Scientist: The target is HEPN domain-containing protein from Cytophagales, in a sequence that may be only one domain of it: MAFDPRTLINVSKELQTGTTEAHYRSIINRAYYGAFGYIRNKLSIFVDTGSVHMEVIKTLANSESVNKRKISKRLETLFKKRKDADYKHNEQVKLHNCKFCIDEAEDLVKLFDEVD
The starting binder is a nanobody, numbered straight along its chain: QVQLVESGGGLAKPGGSLRLSCVATGTSHSIYAAGWYRQAPGKDRELVAEILRGGATRYADSVKGRFTISRDDAKNAVYLQMSDLKSEDTAVYYCNIVILRRTGGRYYFEDYWGQGTRVTVSS

This is the structural model for those sequences.
């Protein structure tokens, strides 16, 4: 049975009980990869490079489906927040970004299922 | 144009209390998140407390149990109740208001900052 990337979104929710900066950055990271991994798998995009994130985003942006194009824009926002959480070590993660990323990841996987 | 008006700062003795207020004007959008930050001389600005729509809060370790952040959405206002004040709480305190906007199917945050209100705690 293959791993379901959406289960990473559940981990992001469980991490909300933590109170450290590492917890907050992990929340954003897990939420993003849950949505991204699920959508990437559904699109059958398996390029093993750092460009895979943008390849998924561009594939959705070029779709004839209006809803897939909307998903592209929202996924790109999550991607940028994940990069900030991973690499901007001199900035404190804001609590509202954690909440936003969890909610958005859930909404994007749900919306993708409705249009696929 | 969004403007933040801060008030409630001033001089307090150790163990005393102050209540900071921040009122947002010039917007009809509800506050997505709000916070209080402070900057002591020679230090970087640091998070003191933040509160989300829905009521979830976070506090800096140095103020937990002593400070309480709250919000009144009808007034577009944010408050910081400061109790058991210590000399290390001396700083300029800044209100931050975050509004979530959507344009062209993309979400983004607009951050607004107050001018700062001084809090001095000394014997």
């Amino acid at each position: 049975m293959a791993f379901d990337p959406r289960t990473l979104i559940n981990v992001s929710k469980e991490l909300q009980t933590g109170t450290t900066e590492a917890h907050y950055r992990s929340i954003i990271n897990r939420a993003y990869y849950g949505a991204f991994g699920y959508i990437r798998n559904k699109l059958s995009i398996f390029v093993d490079t750092g460009s895979v994130h943008m390849e998924v985003i561009k594939t959705l942006a070029n779709s004839e489906s209006v809803n897939k194009r909307k998903i592209s824009k929202r996924l790109e926002t999550l991607f940028k927040k994940r990069k900030d959480a991973d690499y901007k070590h001199n900035e404190q993660v804001k609590l509202h970004n954690c909440k936003f990323c969890i909610d958005e990841a859930e909404d994007l996987v749900k919306l993708f299922d409705e249009v696929d | 144009q969004v403007q933040l008006v801060e008030s409630g700062g001033g001089l307090a003795k150790p163990g005393g209390s102050l209540r900071l207020s921040c009122v947002a004007t010039g917007t009809s959008h509800s506050i997505y998140a709000a916070g209080w930050y402070r900057q002591a001389p020679g230090k970087d600005r640091e998070l003191v407390a933040e509160i989300l729509r829905g009521g979830a809060t976070r506090y800096a370790d140095s103020v937990k149990g002593r400070f309480t952040i709250s919000r009144d959405d009808a007034k577009n206002a944010v408050y910081l109740q400061m109790s058991d004040l210590k000399s290390e709480d001396t700083a300029v305190y800044y209100c931050n208001i975050v509004i979530l906007r959507r344009t062209g199917g993309r979400y983004y945050f607009e951050d607004y900052w107050g001018q700062g209100t001084r809090v001095t705690v000394s014997s």
Every structure and every binding effect discussed here is computed; none has been measured.

Scientist: The first mutant is Y32F + A33V + L52F. What do the old residues touch, and what happens?

Colleague: In the starting design, which is the first reference, the binder's Tyr32 and Ala33 lie against the target's His96, and Leu52 covers the target's Leu95, His96 and Lys99. With all three mutations, the modelled interaction gets much weaker, so the reference stays. The mutant has no reliable predicted placement, so its new contacts can't be read. The added bulk of Val33 and Phe52 may crowd the area around His96, but the three mutations can't be separated.

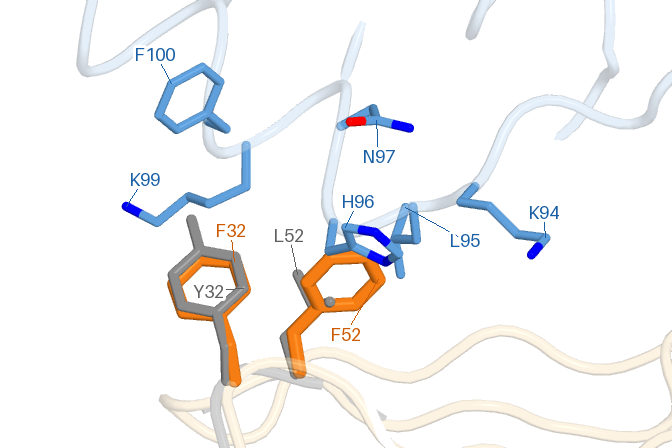
Y32F and L52F laid onto the earlier design's pose, with the old side chains in gray, the new ones in orange and the target's Lys94, Leu95, His96, Asn97, Lys99 and Phe100 in blue. Here and below, any dashes link polar atoms that lie close in one sampled model; the text counts only contacts that most of the models share.

Scientist: Next is R58Q alone. What is Arg58 doing before the change?

Colleague: The binder's Arg58 sits in CDR2, against the target's Tyr24, and its side chain hydrogen-bonds to the backbone of the target's Val93. With glutamine there, the modelled interaction gets much stronger, and R58Q is carried forward in the new reference. Gln58 keeps both contacts and adds the target's Leu95, by touch and by a hydrogen bond to its backbone. Nearby, the binder's Glu50 now hydrogen-bonds to the His96 side chain. A likely reason is that glutamine keeps the polar bonding without bringing a positive charge to a stretch that includes the target's Lys94.

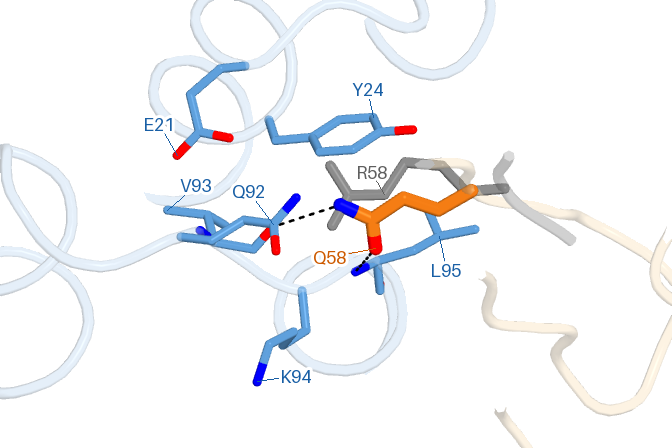
R58Q beside the target's Glu21, Tyr24, Gln92, Val93, Lys94 and Leu95.

Scientist: Now I99Y + R102Y + T103G, all in CDR3. Do those residues touch the target?

Colleague: Not steadily. Ile99 and Thr103 have no lasting contact, while the binder's Arg102 sits close to the target's Arg74, positive near positive. The modelled interaction again gets much stronger, and all three mutations join the reference. Yet none of the new residues makes a steady contact, so the contacts don't explain the size of the gain. Removing the like charge at 102 may help, but no mutant tests it alone.

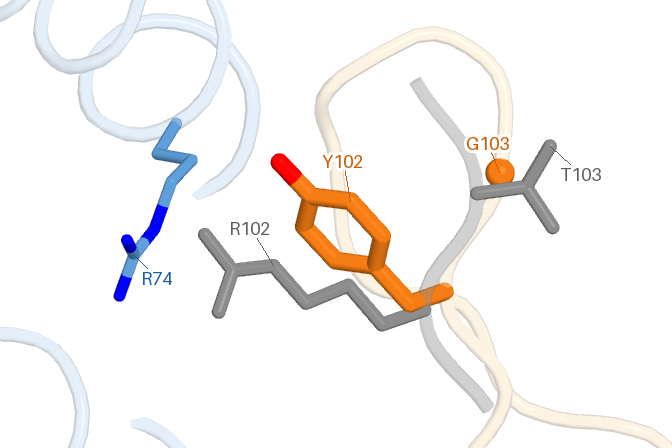
R102Y and T103G near the target's Arg74.

Scientist: What about L100E?

Colleague: The binder's Leu100 rests on the target's Phe100. Replacing it makes the modelled interaction much weaker, and the reference is unchanged. Glu100 only grazes that ring, and the binder's Tyr107 loses its contact with the target's Glu104. Probably a charged side chain is a poor substitute for a greasy one against an aromatic ring.

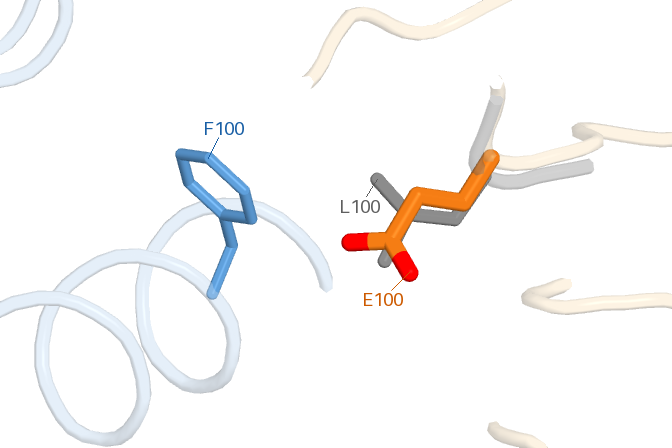
L100E facing the target's Phe100.

Scientist: Then Y32R + L100I + G104N. What is at stake at those three sites?

Colleague: In the reference, Tyr32 touches the target's His96, and its side chain hydrogen-bonds to the backbone of Phe100. Leu100 covers Phe100, and Gly104 brushes Lys73. The modelled interaction gets much weaker, so none of the three is kept. Ile100 still covers Phe100, and Asn104 gains a hydrogen bond from its own backbone to Lys73. Arg32, however, has only glancing contacts with His96, Lys99, Phe100 and Asp103. Its positive charge near Lys99 may hurt, though the trio doesn't prove it.

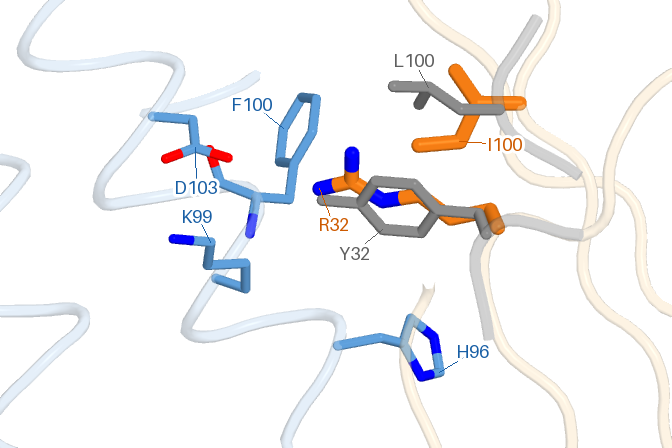
Y32R and L100I with the target's His96, Lys99, Phe100 and Asp103.

Scientist: And Y32H + V98Y + G105R?

Colleague: Tyr32 has the contacts just described, Val98 also leans on His96, and Gly105 lightly meets the target's Lys70, Lys73 and Arg74. The modelled interaction gets much weaker, and the reference holds. No dependable pose comes out, so there are no new contacts to interpret. An arginine at 105 would face a strongly positive patch, which is one plausible problem among three changes.

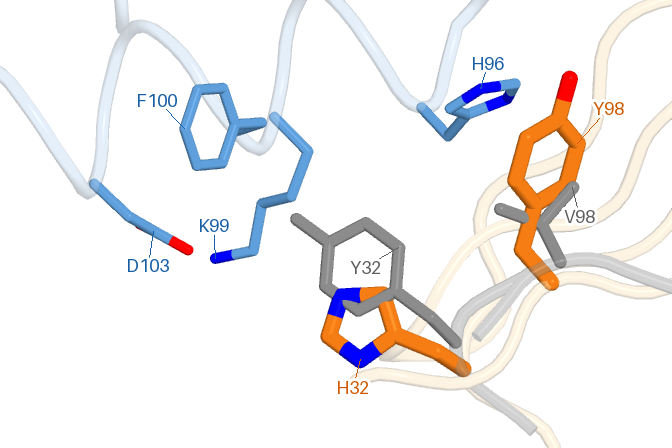
Y32H and V98Y laid onto the earlier design's pose, near the target's His96, Lys99, Phe100 and Asp103.

Scientist: How does V98I + L100P + R106K do?

Colleague: Val98 touches His96 and Leu100 touches Phe100. Arg106 does more: its side chain lies along the target's Lys73 and hydrogen-bonds to that residue's backbone, forms a salt bridge with Glu76 and hydrogen-bonds to Thr77. Together the mutations leave the modelled interaction much weaker, and they are dropped. Ile98 keeps His96, but Pro100 loses Phe100, and Lys106 has only faint contact with Arg74 and Thr77. Tyr107 also loses Glu104. Lysine keeps the charge but has fewer hydrogen-bonding groups than arginine, which may matter here, as may the proline.

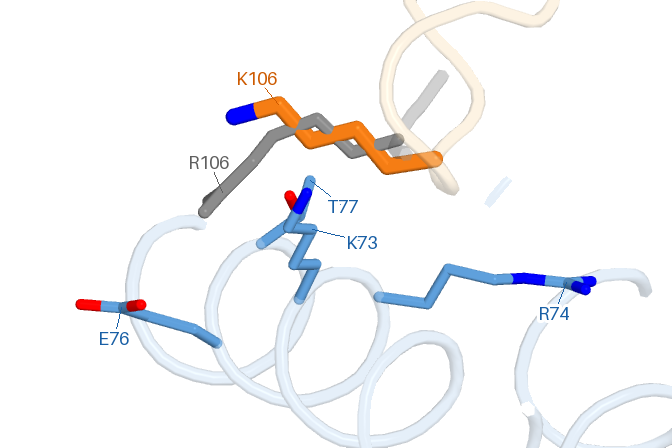
R106K among the target's Lys73, Arg74, Glu76 and Thr77.

Scientist: R53K, in CDR2?

Colleague: Arg53 has no steady target contact. The modelled interaction stays about the same, and the reference keeps its arginine. Lys53 doesn't reach the target either, which fits a swap of like charge away from the contact surface.

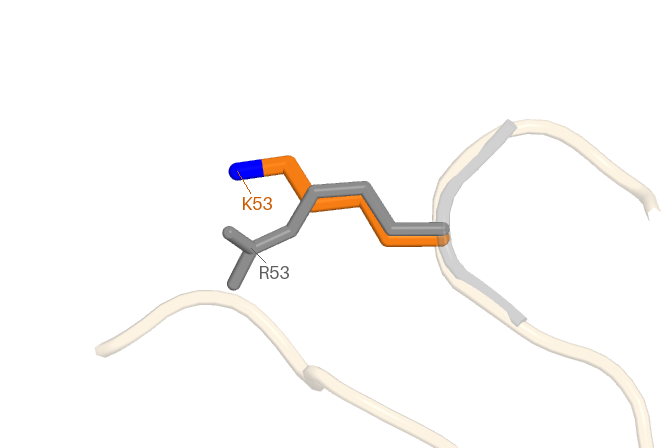
R53K, with no target residue close enough to be drawn.

Scientist: Consider Y32V + E50S + R106Q next.

Colleague: Here Tyr32 and Arg106 have the roles already described. Glu50 touches His96, and its side chain hydrogen-bonds to His96 and to the backbone of Leu95 and His96. The modelled interaction gets much weaker, and nothing is carried forward. The pose is too uncertain to list new contacts. Serine and glutamine both lack the charge of the residues they replace, so losing the salt bridge to Glu76 is a reasonable suspect, but not an isolated one.

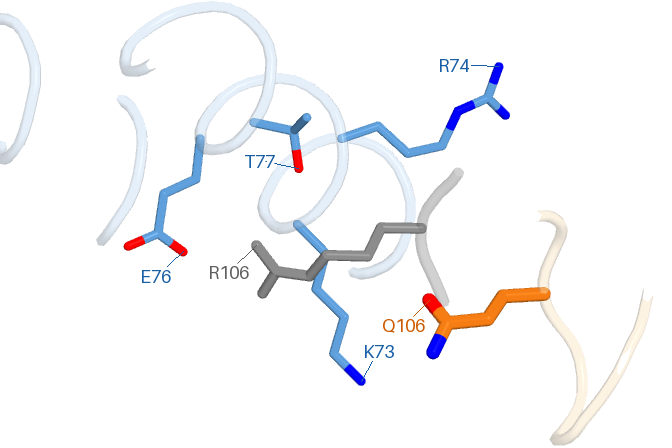
R106Q laid onto the earlier design's pose, near the target's Lys73, Arg74, Glu76 and Thr77.

Scientist: Y107Q is a single mutation. What does Tyr107 hold?

Colleague: The binder's Tyr107 lies against the target's Arg74, Phe100 and Glu104. Changed to glutamine, it makes the modelled interaction much weaker, and the reference keeps tyrosine. Gln107 retains only Phe100, and the neighboring Arg106 loses its salt bridge with Glu76. The likely cause is the loss of a large aromatic side chain that spans several target residues.

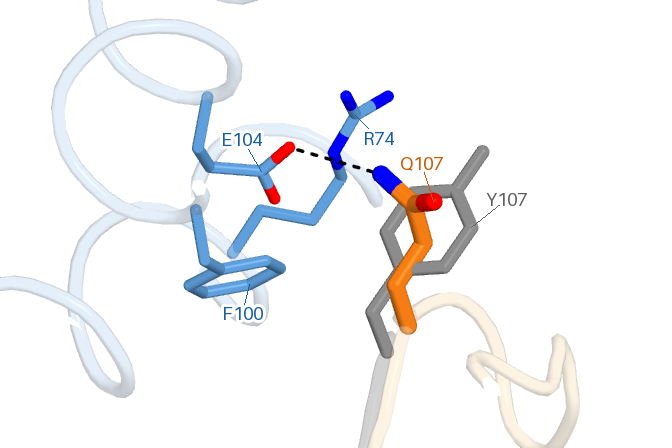
Y107Q beside the target's Arg74, Phe100 and Glu104.

Scientist: What of Y32V + E50L + A56I?

Colleague: Tyr32 and Glu50 both work around His96, as before, and Ala56 just meets the target's Leu95. The modelled interaction gets much weaker, so the reference stands. Again, the placement can't be trusted. Leucine can't make the side-chain hydrogen bonds that Glu50 makes, which may contribute, but the blame can't be divided.

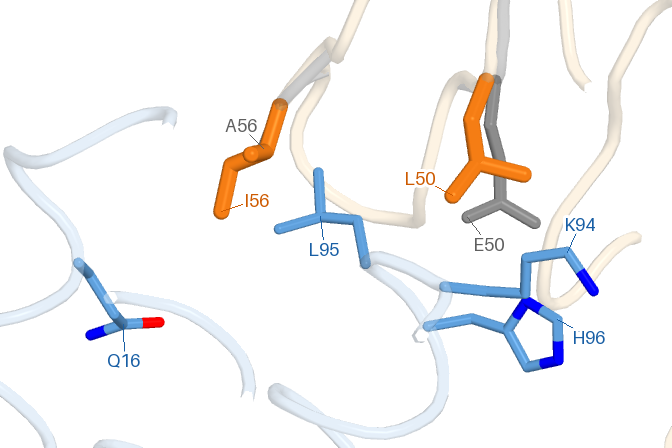
E50L and A56I laid onto the earlier design's pose, near the target's Gln16, Lys94, Leu95 and His96.

Scientist: Y32N changes Tyr32 by itself. Does that matter?

Colleague: Tyr32 has its His96 contact and its hydrogen bond to the Phe100 backbone to lose. Even so, the modelled interaction hardly changes, and the reference is kept. Asn32 has only a slight contact with His96. The tyrosine's contacts therefore seem to contribute little in the model.

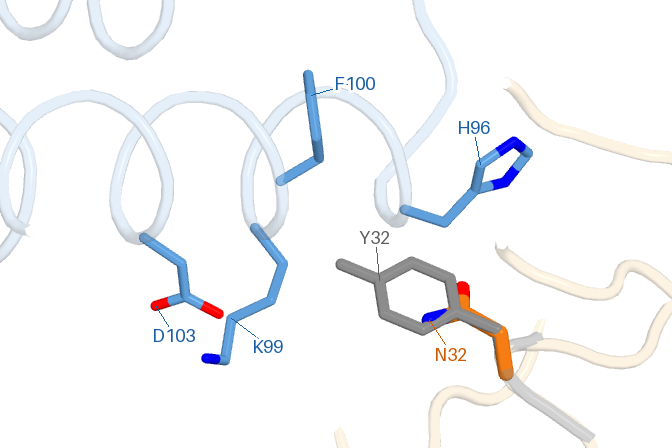
Y32N near the target's His96, Lys99, Phe100 and Asp103.

Scientist: And F109E?

Colleague: The binder's Phe109 lies against the target's His96 and Phe100. With glutamate, the modelled interaction gets weaker, a clear loss though not among the largest, and the mutation is left out. Glu109 still touches both residues and adds a salt bridge with Lys81 and a hydrogen bond with Asn97. Elsewhere, Tyr32 loses His96, the binder's Leu47 loses Gln92, and Gln58 loses its hydrogen bond to the Leu95 backbone. The new polar links apparently don't repay the loss of an aromatic ring.

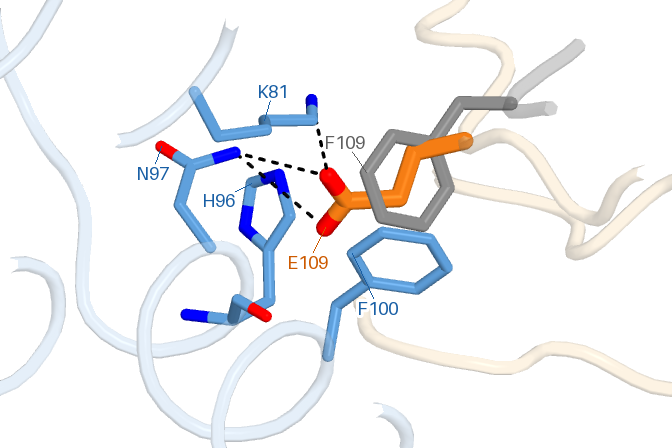
F109E with the target's Lys81, His96, Asn97 and Phe100.

Scientist: L100D returns to Leu100. What happens at Phe100?

Colleague: The reference leucine covers that target ring. With aspartate, the modelled interaction gets much weaker, and leucine stays. Asp100 has no steady target contact, and Leu47 loses Gln92. A short, charged side chain probably can't replace the nonpolar contact.

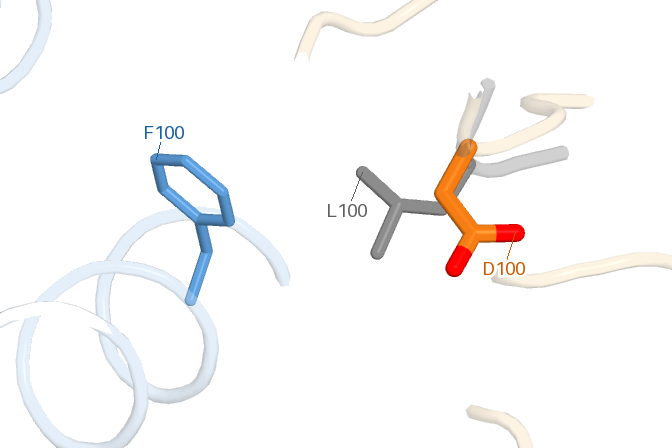
L100D facing the target's Phe100.

Scientist: F109W keeps an aromatic residue at 109. How does it compare?

Colleague: Phe109 starts from the same contacts, His96 and Phe100. The modelled interaction gets much weaker with tryptophan, so the reference is unchanged. Trp109 keeps both and adds Lys81, while Val98 loses His96. The larger ring may be too big for this spot and disturb its neighbors.

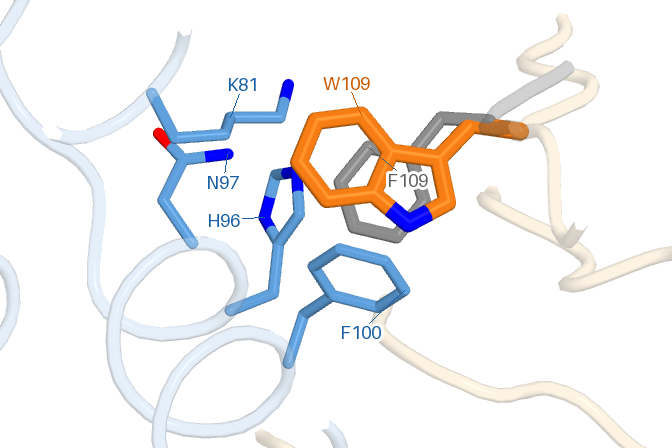
F109W with the target's Lys81, His96, Asn97 and Phe100.

Scientist: Now G104Q + R106K + F109N.

Colleague: Gly104 brushes Lys73, Arg106 holds Lys73, Glu76 and Thr77, and Phe109 covers His96 and Phe100. The modelled interaction gets much weaker, and all three are rejected. Gln104 gains a backbone hydrogen bond to Lys73, but Lys106 only skims Arg74 and Thr77, and Asn109 has slight contacts with His96, Asn97 and Phe100. Tyr32 loses His96 too. Losing the aromatic ring at 109 is a likely part of the cause, not a proven whole.

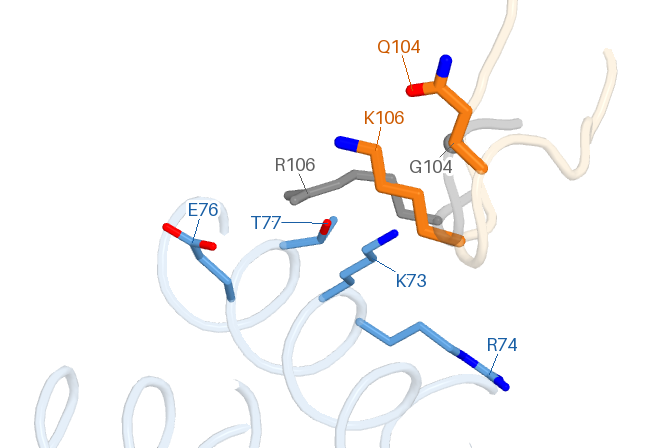
G104Q and R106K among the target's Lys73, Arg74, Glu76 and Thr77.

Scientist: What does Y32L do?

Colleague: It replaces the same His96 contact and Phe100 backbone hydrogen bond. The modelled interaction is essentially level with the reference, which remains in place. Leu32 keeps His96 but not the hydrogen bond. Leu47 and Gln58 gain contact with Lys94, and Phe109 with Asn97, while Tyr107 loses Arg74. Those small exchanges may roughly cancel.

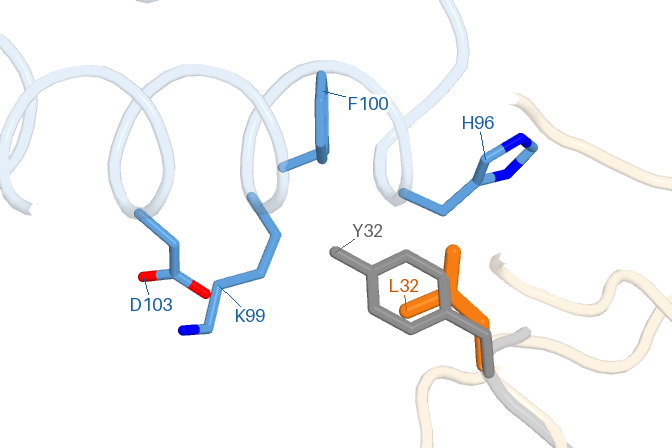
Y32L near the target's His96, Lys99, Phe100 and Asp103.

Scientist: Which design stands at the end?

Colleague: The reference carrying R58Q + I99Y + R102Y + T103G, whose modelled interaction is much stronger than the starting design's: QVQLVESGGGLAKPGGSLRLSCVATGTSHSIYAAGWYRQAPGKDRELVAEILRGGATQYADSVKGRFTISRDDAKNAVYLQMSDLKSEDTAVYYCNIVYLRYGGGRYYFEDYWGQGTRVTVSS

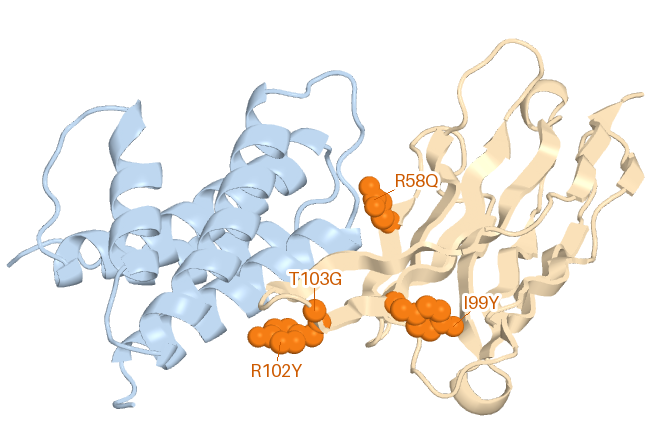
The whole final complex, with the target in pale blue, the binder in pale orange and the side chains that differ from the start as orange spheres.

Scientist: So what does this target want from a binder?

Colleague: The predictions favor a nonpolar side chain at 100, against the target's Phe100: both acids fail there alone, while isoleucine and proline appear only in mixed mutants. They favor tyrosine at 107, and phenylalanine at 109, where glutamate and tryptophan each lose.

Scientist: And the polar positions?

Colleague: A neutral, hydrogen-bonding glutamine suits 58 better than arginine. Keeping Glu50 near His96 and Arg106 near Glu76 looks sensible, but their replacements were only tried alongside other mutations. Extra positive charge is best avoided near Lys70, Lys73 and Arg74; the evidence at 102 and 105 is suggestive, not isolated.

Scientist: Where is there freedom?

Colleague: At 53, where lysine does as well as arginine, and at 32, where asparagine and leucine alone change little. The failures involving 32 all include other mutations, so they don't show that tyrosine is essential.